Changing a nanobody against a methionine-centered helix, one step at a time

A methionine, with its long, flexible, greasy side chain, is the most distinctive residue of the surface discussed here. It sits on a helix of a DUF4864 domain-containing protein from the bacterium Marinobacter mobilis, and the binder is a nanobody. The structures and binding effects described below, plausible as they may be, are computed, not measured.

Target sequence: MPLARTLIPLLLVTTLLMPAGSRAEPSVGLVLPDRQAVHTQTSDFMARVASNQVEAAYQQLRPFLGVASEPFDQSAREADAYFQMVTGQVGQPLASVHLHSDGIGEHFYRETWLQKFNTAAIAWTLTFYRPHDDWKLVGVSYSTDLDALYQPQ

Starting nanobody sequence: QVQLVESGGGLVQPGGSLRLSCAASGFSVSDSYLSWVRQAPGEGFEWVSSIRPDGSVKDGDSAKGRFTTSRDDAKNTLYLQMSNLQPEDTGVYYCATLSVLRDISLKLSWGQGTQVTVSS

Folding the sequences together gives this model.
């Protein structure tokens, strides 16, 4: 059975891009009025990731969704499964580090973070969209392909 | 080159049993952290169990008390003995291992999977 058979790429190295601008989950009225409020939430998220609390990290961001909650909840379960395997192989995470932020005008805002392990590293990307005055979470992804981090931003 | 081949899935009635196998090549199962994961239709992946190089096993909630993970180092094969199967155990079962690459990135290796269907 060759590894070249692309079996289930969403589990292996998953960039979970949510459809932008569809609708917010109706359960919560929390808002992110500016990029500083966004960064507070992403910092808290990455602190939980660095404490190996991946599912809890996703739940902390869930109130800010700008897309349907079902795909996000699936992504949270997949990440939890993946990080069980990661910590079994390479141990507990050591730290998380903010690498850089990018934007597309006042419409999109993205943060890239590094999750560090003793013998491995994983890049996280959190993407927000501003349909009106507030920022909504539209993407959370992680990748073990670190080559992209060497590219100029 | 790392390869993993799952087999032993099939159709069973509720309460039934199956034994899944994962034949490994390109590496030694006795030197590796190996896992069983599963995916139900329309669901995300769920971790089932792992076995460490020293042979110790860690079970997820779905496996505890019903599934037994074991390894045969001479055959380079990982096993999952499943008992008291229920409809919610339906899904594709994979064995997986992670490798640390030269640039400290991780590569997940897994097989094609084997279908388990529990239906009355």
């Amino acid at each position: 059975m060759p590894l070249a058979r692309t079996l289930i790429p969403l589990l292996l190295v998953t960039t979970l891009l949510m459809p932008a601008g569809s609708r917010a989950e109706p359960s919560v009225g929390l808002v992110l009025p500016d990029r500083q409020a966004v960064h507070t939430q992403t910092s808290d998220f990455m602190a939980r990731v660095a404490s190996n609390q991946v599912e809890a990290a996703y739940q902390q961001l869930r109130p800010f969704l700008g897309v349907a909650s079902e795909p996000f909840d699936q992504s949270a379960r997949e990440a939890d499964a993946y990080f069980q395997m990661v910590t079994g192989q390479v141990g507990q995470p050591l730290a998380s580090v903010h690498l850089h932020s990018d934007g597309i005008g006042e419409h999109f805002y993205r943060e890239t973070w590094l999750q560090k392990f003793n013998t491995a590293a994983i890049a996280w990307t959190l993407t927000f969209y501003r349909p009106h005055d507030d920022w909504k979470l539209v993407g959370v992804s992680y990748s073990t392909d670190l080559d992209a981090l060497y590219q100029p931003q | 080159q790392v390869q993993l081949v799952e087999s032993g899935g099939g159709l069973v009635q509720p309460g039934g049993s199956l034994r899944l196998s994962c034949a490994a090549s390109g590496f030694s199962v006795s030197d590796s952290y190996l896992s069983w994961v599963r995916q139900a239709p329309g669901e995300g992946f769920e971790w089932v169990s792992s076995i460490r190089p020293d042979g110790s096993v860690k079970d997820g909630d779905s496996a505890k008390g019903r599934f037994t993970t074991s390894r045969d180092d001479a055959k380079n094969t990982l096993y999952l003995q499943m008992s008291n199967l229920q409809p919610e155990d339906t899904g594709v079962y994979y064995c997986a291992t992670l490798s640390v690459l030269r640039d400290i990135s991780l590569k997940l290796s897994w097989g094609q999977g084997t279908q388990v269907t529990v239906s009355s």

Numbering runs sequentially along each chain as shown, so the nanobody numbers do not follow an antibody scheme. The methionine is the target's M85. Its helix also carries Y82, V86 and V90, which are largely greasy, alongside the polar Q84 and Q89. Nearby are a strand with A121 and I122, a loop with N118, T119 and A120, and a second loop around T144 and D145 that leads into L146 and D147. The site therefore mixes hydrophobic patches with exposed backbone and some negative charge.

The model could not place the starting nanobody on the target with any certainty, so its contacts are unknown. Each step below is compared with the parent, meaning the best design up to that point.

Step 1. The change was A96V, at the start of the binder's CDR3 loop. It scored below the parent, which stayed as it was. Valine is bulkier than alanine, and crowding is one possible reason. Neither version was placed reliably, however, so no contact can confirm this.

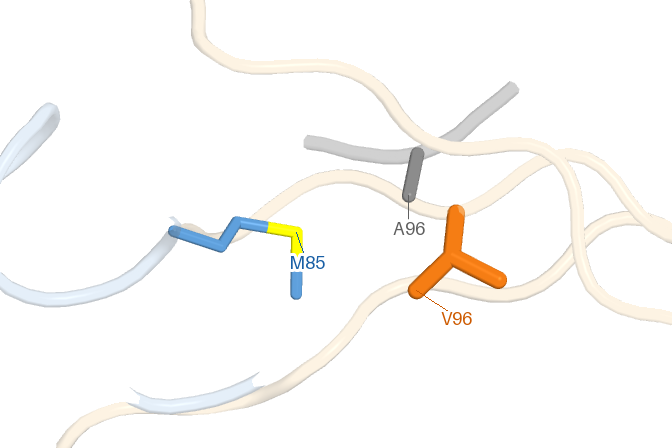
Close-up of A96V, with the old side chain in gray, the new one in orange and target residue M85 in blue. In every panel, a dashed line is a polar contact in that particular model; the description keeps to bonds found in a majority of the models.

Step 2. S35R replaced a small polar residue in the binder's CDR1 with a long, positively charged one. The calculation disfavored it, and the parent was kept. The added size and charge may be hard to accommodate at this position. With no dependable placement before or after, that remains an inference from chemistry alone.

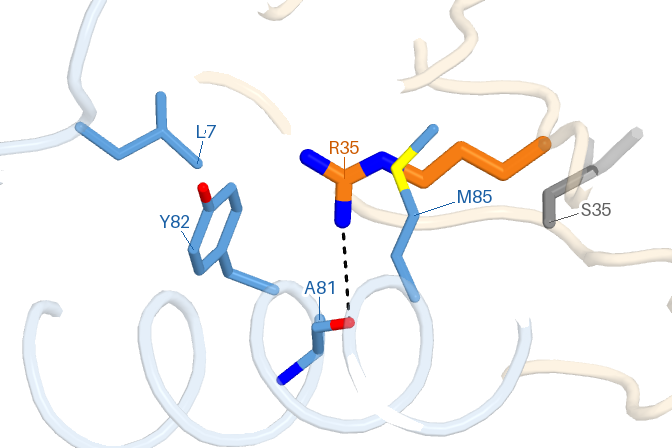
Close-up of S35R, with target residues L7, A81, Y82 and M85.

Step 3. Next came D103R, which reversed the charge at a CDR3 position from negative to positive. Predicted affinity decreased, and the parent did not change. A positive charge might have been expected to suit a target surface that carries D145 and D147, but the prediction gave no support to that idea. The model offered no trustworthy contacts to explain why.

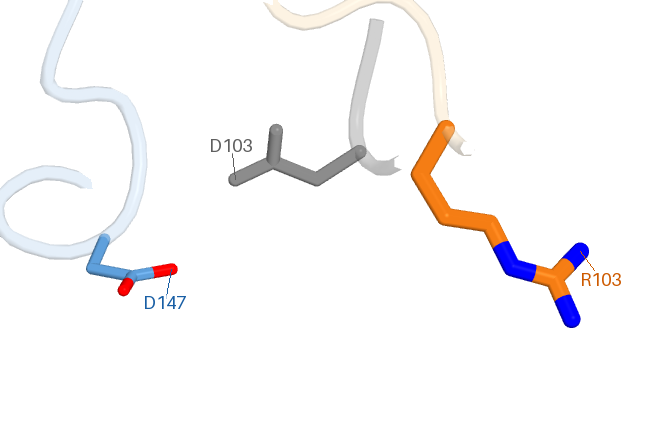
Close-up of D103R, with target residue D147.

Step 4. L106I, also in CDR3, kept the side chain greasy and the same size but moved its branch point. It was predicted to bind worse than the parent, which was carried on unchanged. Since hydrophobicity hardly differed, the shape of the side chain probably mattered. Again, neither design had a placement firm enough to show what was touched.

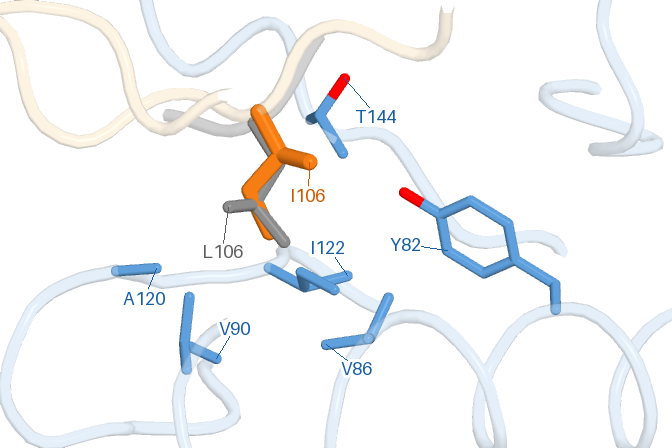
Close-up of L106I, with target residues Y82, V86, V90, A120, I122 and T144.

Step 5. S105N exchanged a small CDR3 hydroxyl residue for one with an amide group. This was predicted to impair binding, and the parent stayed in place. Asparagine can form hydrogen bonds, so polarity alone was evidently not enough for a gain. The contacts, unresolved in both designs, do not say what was missing.

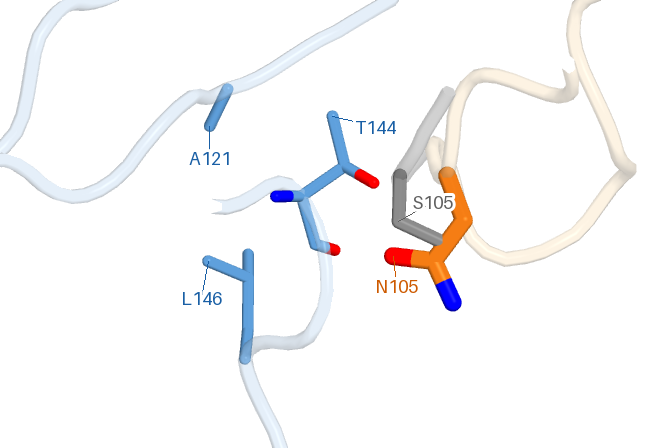
Close-up of S105N, with target residues A121, T144 and L146.

Step 6. Three changes were made together: Y33W in CDR1, K58R in CDR2 and L98E in CDR3. The combination scored below the parent and was not kept. Replacing greasy L98 with a negatively charged glutamate was the sharpest chemical shift of the three, but nothing here separates its effect from the others. No reliable contacts were available on either side of the comparison.

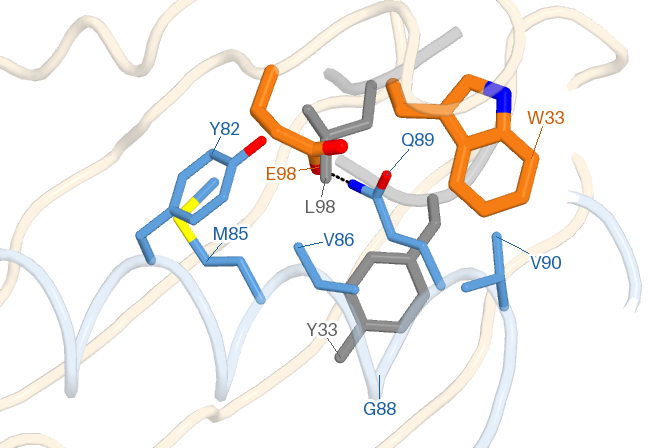
Close-up of Y33W and L98E, with target residues Y82, M85, V86, G88, Q89 and V90.

Step 7. S105Q returned to the CDR3 position tried in step 5, this time with a longer amide side chain. Predicted affinity increased, and this design became the new parent. The model now placed the binder with confidence, and Q105 lay against the target's L146. Glutamine carries the same amide group as asparagine on a longer chain, so reach is a likely reason for the difference.

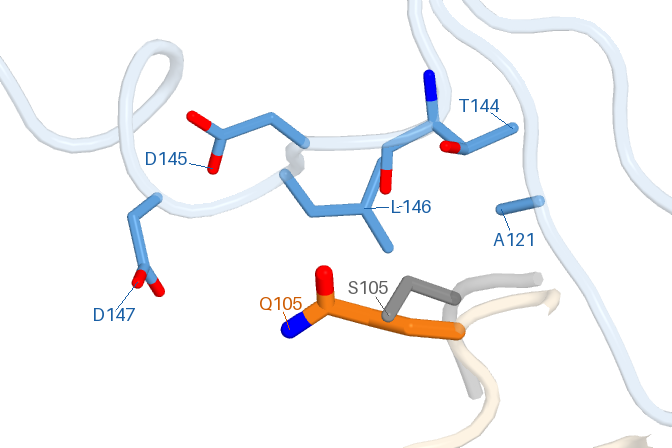
Close-up of S105Q, with target residues A121, T144, D145, L146 and D147.

Step 8. S35G removed the side chain at the CDR1 position tested in step 2. The calculation strongly disfavored it, so the parent was retained. In the parent, S35 rested against the target's M85. With glycine, the model lost its confident placement altogether. Glycine has no side chain to offer the methionine, which may account for much of the predicted loss.

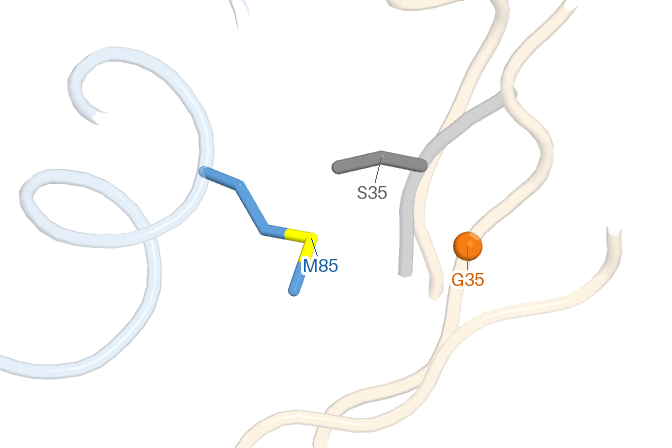
Close-up of S35G, with target residue M85.

Step 9. D103G took away the charged side chain at the CDR3 position seen in step 3. It was predicted to improve binding and became the parent. D103 had made no lasting contact with the target, and G103 made only a marginal one with L146. The clearer shift was next door: Q105 moved from L146 to T144, packing there and hydrogen-bonding to that residue's backbone. A smaller residue at 103 may give the loop room to settle.

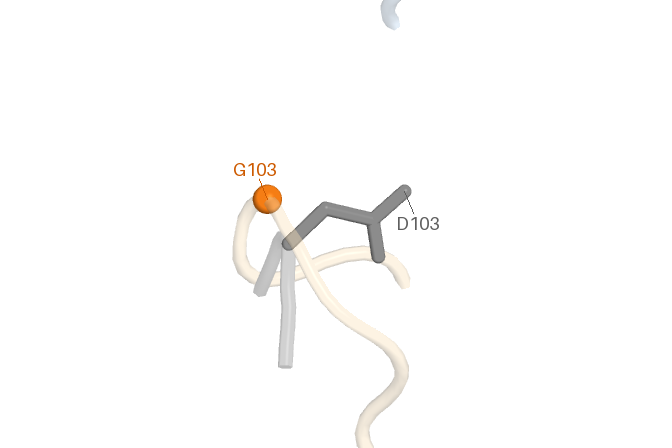
Close-up of D103G, where no target residue is close enough to be drawn.

Step 10. L106F put a large aromatic ring at the CDR3 position where isoleucine was tried in step 4. The predicted effect was a large loss of affinity, and the parent was kept. L106 had nestled among the target's V86, A120, I122 and T144, and its own backbone hydrogen-bonded to T144. The phenylalanine version had no dependable placement. The ring is probably too big for the space that leucine fills.

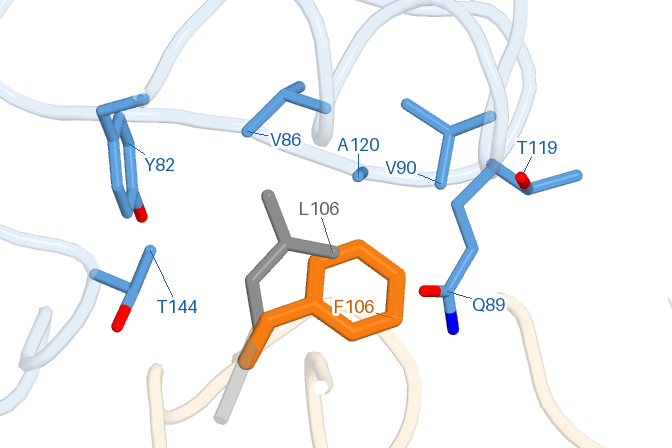
Close-up of L106F, with target residues Y82, V86, Q89, V90, T119, A120 and T144.

Step 11. L98F, I104W and L106G were introduced together, all in CDR3. The trio scored far below the parent and was dropped. In the parent, L98 covered M85, V86 and Q89, while I104 packed on T119 and A120 and paired backbone to backbone with A121. L106 held the contacts described in step 10. None of these could be placed reliably afterward. Losing the leucine side chain at 106 is a plausible contributor, but the three effects cannot be separated.

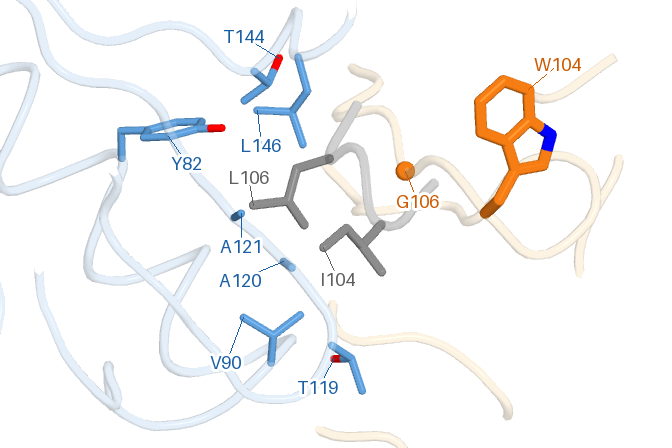
Close-up of I104W and L106G, with the variant laid onto the earlier design's pose and target residues Y82, V90, T119, A120, A121, T144 and L146.

Step 12. Q105S restored the serine that had stood at this CDR3 position originally, now in the context of G103. Predicted affinity decreased sharply, and the parent remained. Q105 had packed on T144 and used its side chain to hydrogen-bond with that residue's backbone. With serine, the confident placement was gone. Serine is polar but short, so it probably cannot reach as glutamine does.

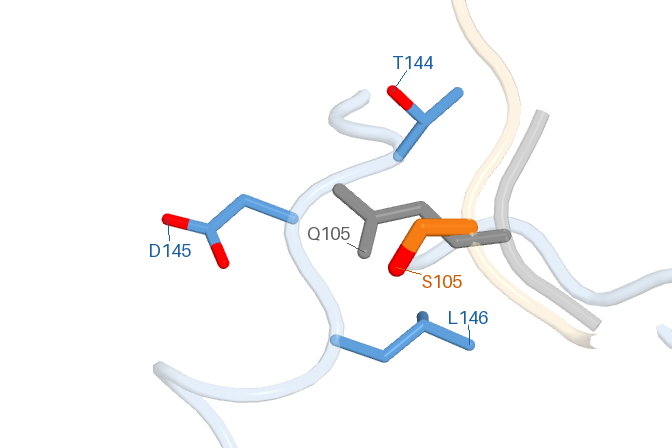
Close-up of Q105S, with the variant laid onto the earlier design's pose and target residues T144, D145 and L146.

Step 13. K58L in CDR2 was combined with L98H and G103W in CDR3. The set was predicted to bind worse than the parent, which was left unchanged. H98 kept the contacts of L98 with M85, V86 and Q89, and added packing and a hydrogen bond with Y82. The binder's W110 also gained contact with the target's L7. The only losses were slight touches, from K58 to Q84 and from G103 to L146. These contacts do not explain the result, and no single change can be blamed.

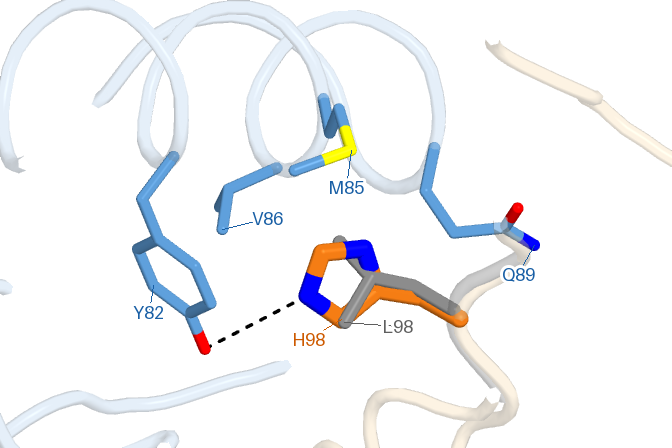
Close-up of L98H, with the old binder laid onto the new pose and target residues Y82, M85, V86 and Q89.

Step 14. L108V shortened a greasy side chain near the end of CDR3. It was heavily disfavored by the calculation, and the parent went forward as before. L108 had packed against the target's Y82 and M85, whereas the valine version could not be placed with confidence. Valine is just as hydrophobic in character but smaller, so it may fill this spot less well.

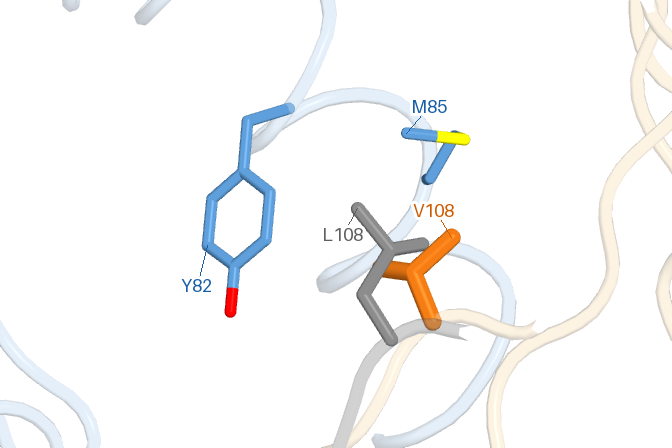
Close-up of L108V, with target residues Y82 and M85.

Step 15. I104Y brought an aromatic residue with a hydroxyl group to a CDR3 position that faces the target's loop and strand. It was predicted to bind better and became the parent. Y104 kept everything I104 had: packing on T119 and A120, and the backbone-to-backbone hydrogen bond with A121. Beside it, Q105 shifted its packing from T144 back to L146. Tyrosine's larger surface may help, though the contacts alone hardly account for the gain.

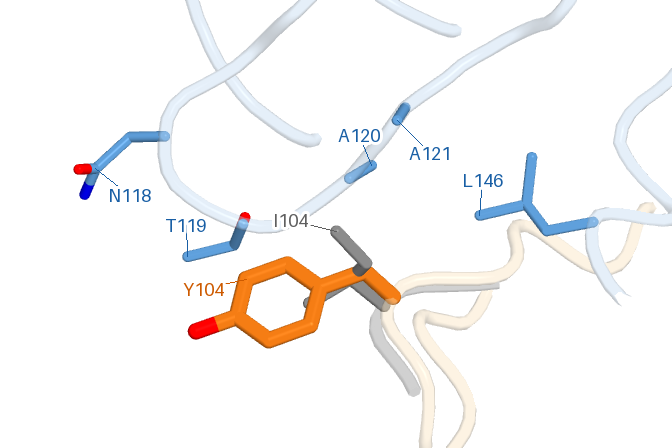
Close-up of I104Y, with target residues N118, T119, A120, A121 and L146.

Step 16. Y33F removed only the hydroxyl group from a CDR1 tyrosine. It scored level with the parent, which was not replaced. Y33 had packed on G88 alone, while F33 also touched M85 and Q89. F45 and W110 of the binder picked up contact with the target's L7 as well. These extra contacts brought no predicted gain, a reminder that more contacts need not mean a better score.

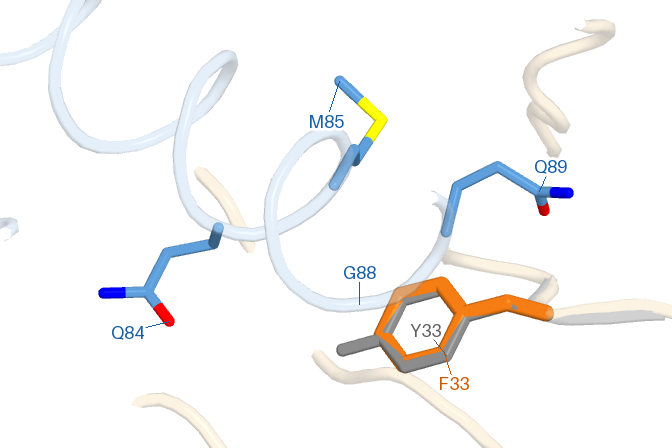
Close-up of Y33F, with the old binder laid onto the new pose and target residues Q84, M85, G88 and Q89.

Step 17. S99R placed a long, positively charged side chain in CDR3. Predicted affinity was essentially unchanged, and the parent stayed. Neither S99 nor R99 made a lasting contact with the target, which fits the neutral result.

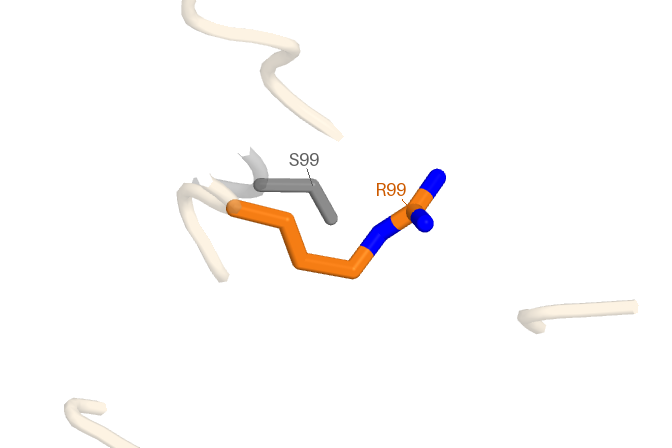
Close-up of S99R, with the old binder laid onto the new pose and no target residue close enough to be drawn.

Step 18. S32A and Y33F in CDR1 were combined with S99R in CDR3. Together they were predicted to improve binding, and the design became the parent. F33 again reached M85 and Q89 as well as G88, and R99 now grazed Q89. Elsewhere, the side chain of R52 hydrogen-bonded to the backbone of G88, and the backbone of L98 did so with Q89. A32 touched nothing, as S32 had not. Y33F and S99R were each neutral alone and S32A was never tried alone, so the gain may come from S32A or from the combination.

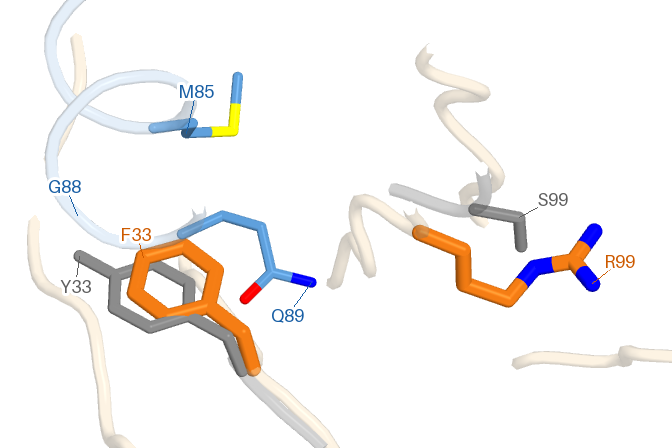
Close-up of Y33F and S99R, with the old binder laid onto the new pose and target residues M85, G88 and Q89.

The best design overall is therefore the one from step 18. It carries S32A, Y33F, S99R, D103G, I104Y and S105Q, and is predicted to bind far better than the starting nanobody.

Final nanobody sequence: QVQLVESGGGLVQPGGSLRLSCAASGFSVSDAFLSWVRQAPGEGFEWVSSIRPDGSVKDGDSAKGRFTTSRDDAKNTLYLQMSNLQPEDTGVYYCATLRVLRGYQLKLSWGQGTQVTVSS

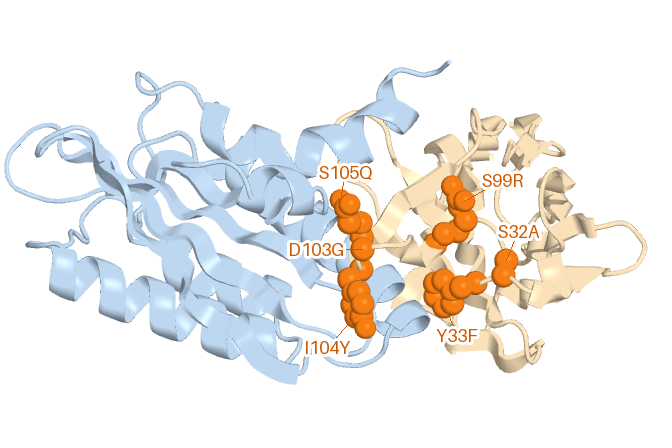
The whole final complex, with the target in pale blue, the binder in pale orange and the side chains that differ from the start as orange spheres.

What this target wants from a binder, as far as the predictions go, is a greasy, closely fitted CDR3 with one well-placed polar side chain. The center is the target's M85. In the final model it is met by F33, S35, V37, L98 and L108 of the binder. At 108 the predictions favor leucine over the shorter valine. At 35 they favor serine over both glycine and arginine, so a small side chain seems to suit the position better than none or a long charged one.

Position 106 appears the least forgiving. Its leucine packs on V86, A120, I122 and T144, and isoleucine and phenylalanine were each disfavored there. Glycine also lost, but only alongside other changes. Position 105 favors glutamine, whose side chain in the final model packs on L146 and hydrogen-bonds to its backbone. Serine and asparagine, both shorter, fared worse. Next to it, tyrosine is favored over isoleucine at 104, while glycine is favored over aspartate at 103, where arginine did worse than aspartate.

Other lessons are less certain. Leucine at 98 covers M85, V86 and Q89, and glutamate, phenylalanine and histidine all appeared there in losing designs, but always with other changes. Phenylalanine at 33 and arginine at 99 look acceptable rather than helpful by themselves. The framework also takes part: E43 forms a salt bridge with the target's R77, and W47 packs on A81 and Q84. Neither was varied, so their importance is untested.

For a new design against this site, the predictions favor keeping leucine at 106 and 108, a long amide at 105 and a small residue at 103. They advise against trimming or enlarging the side chains that fill the greasy patches, and against judging a change by its number of contacts alone.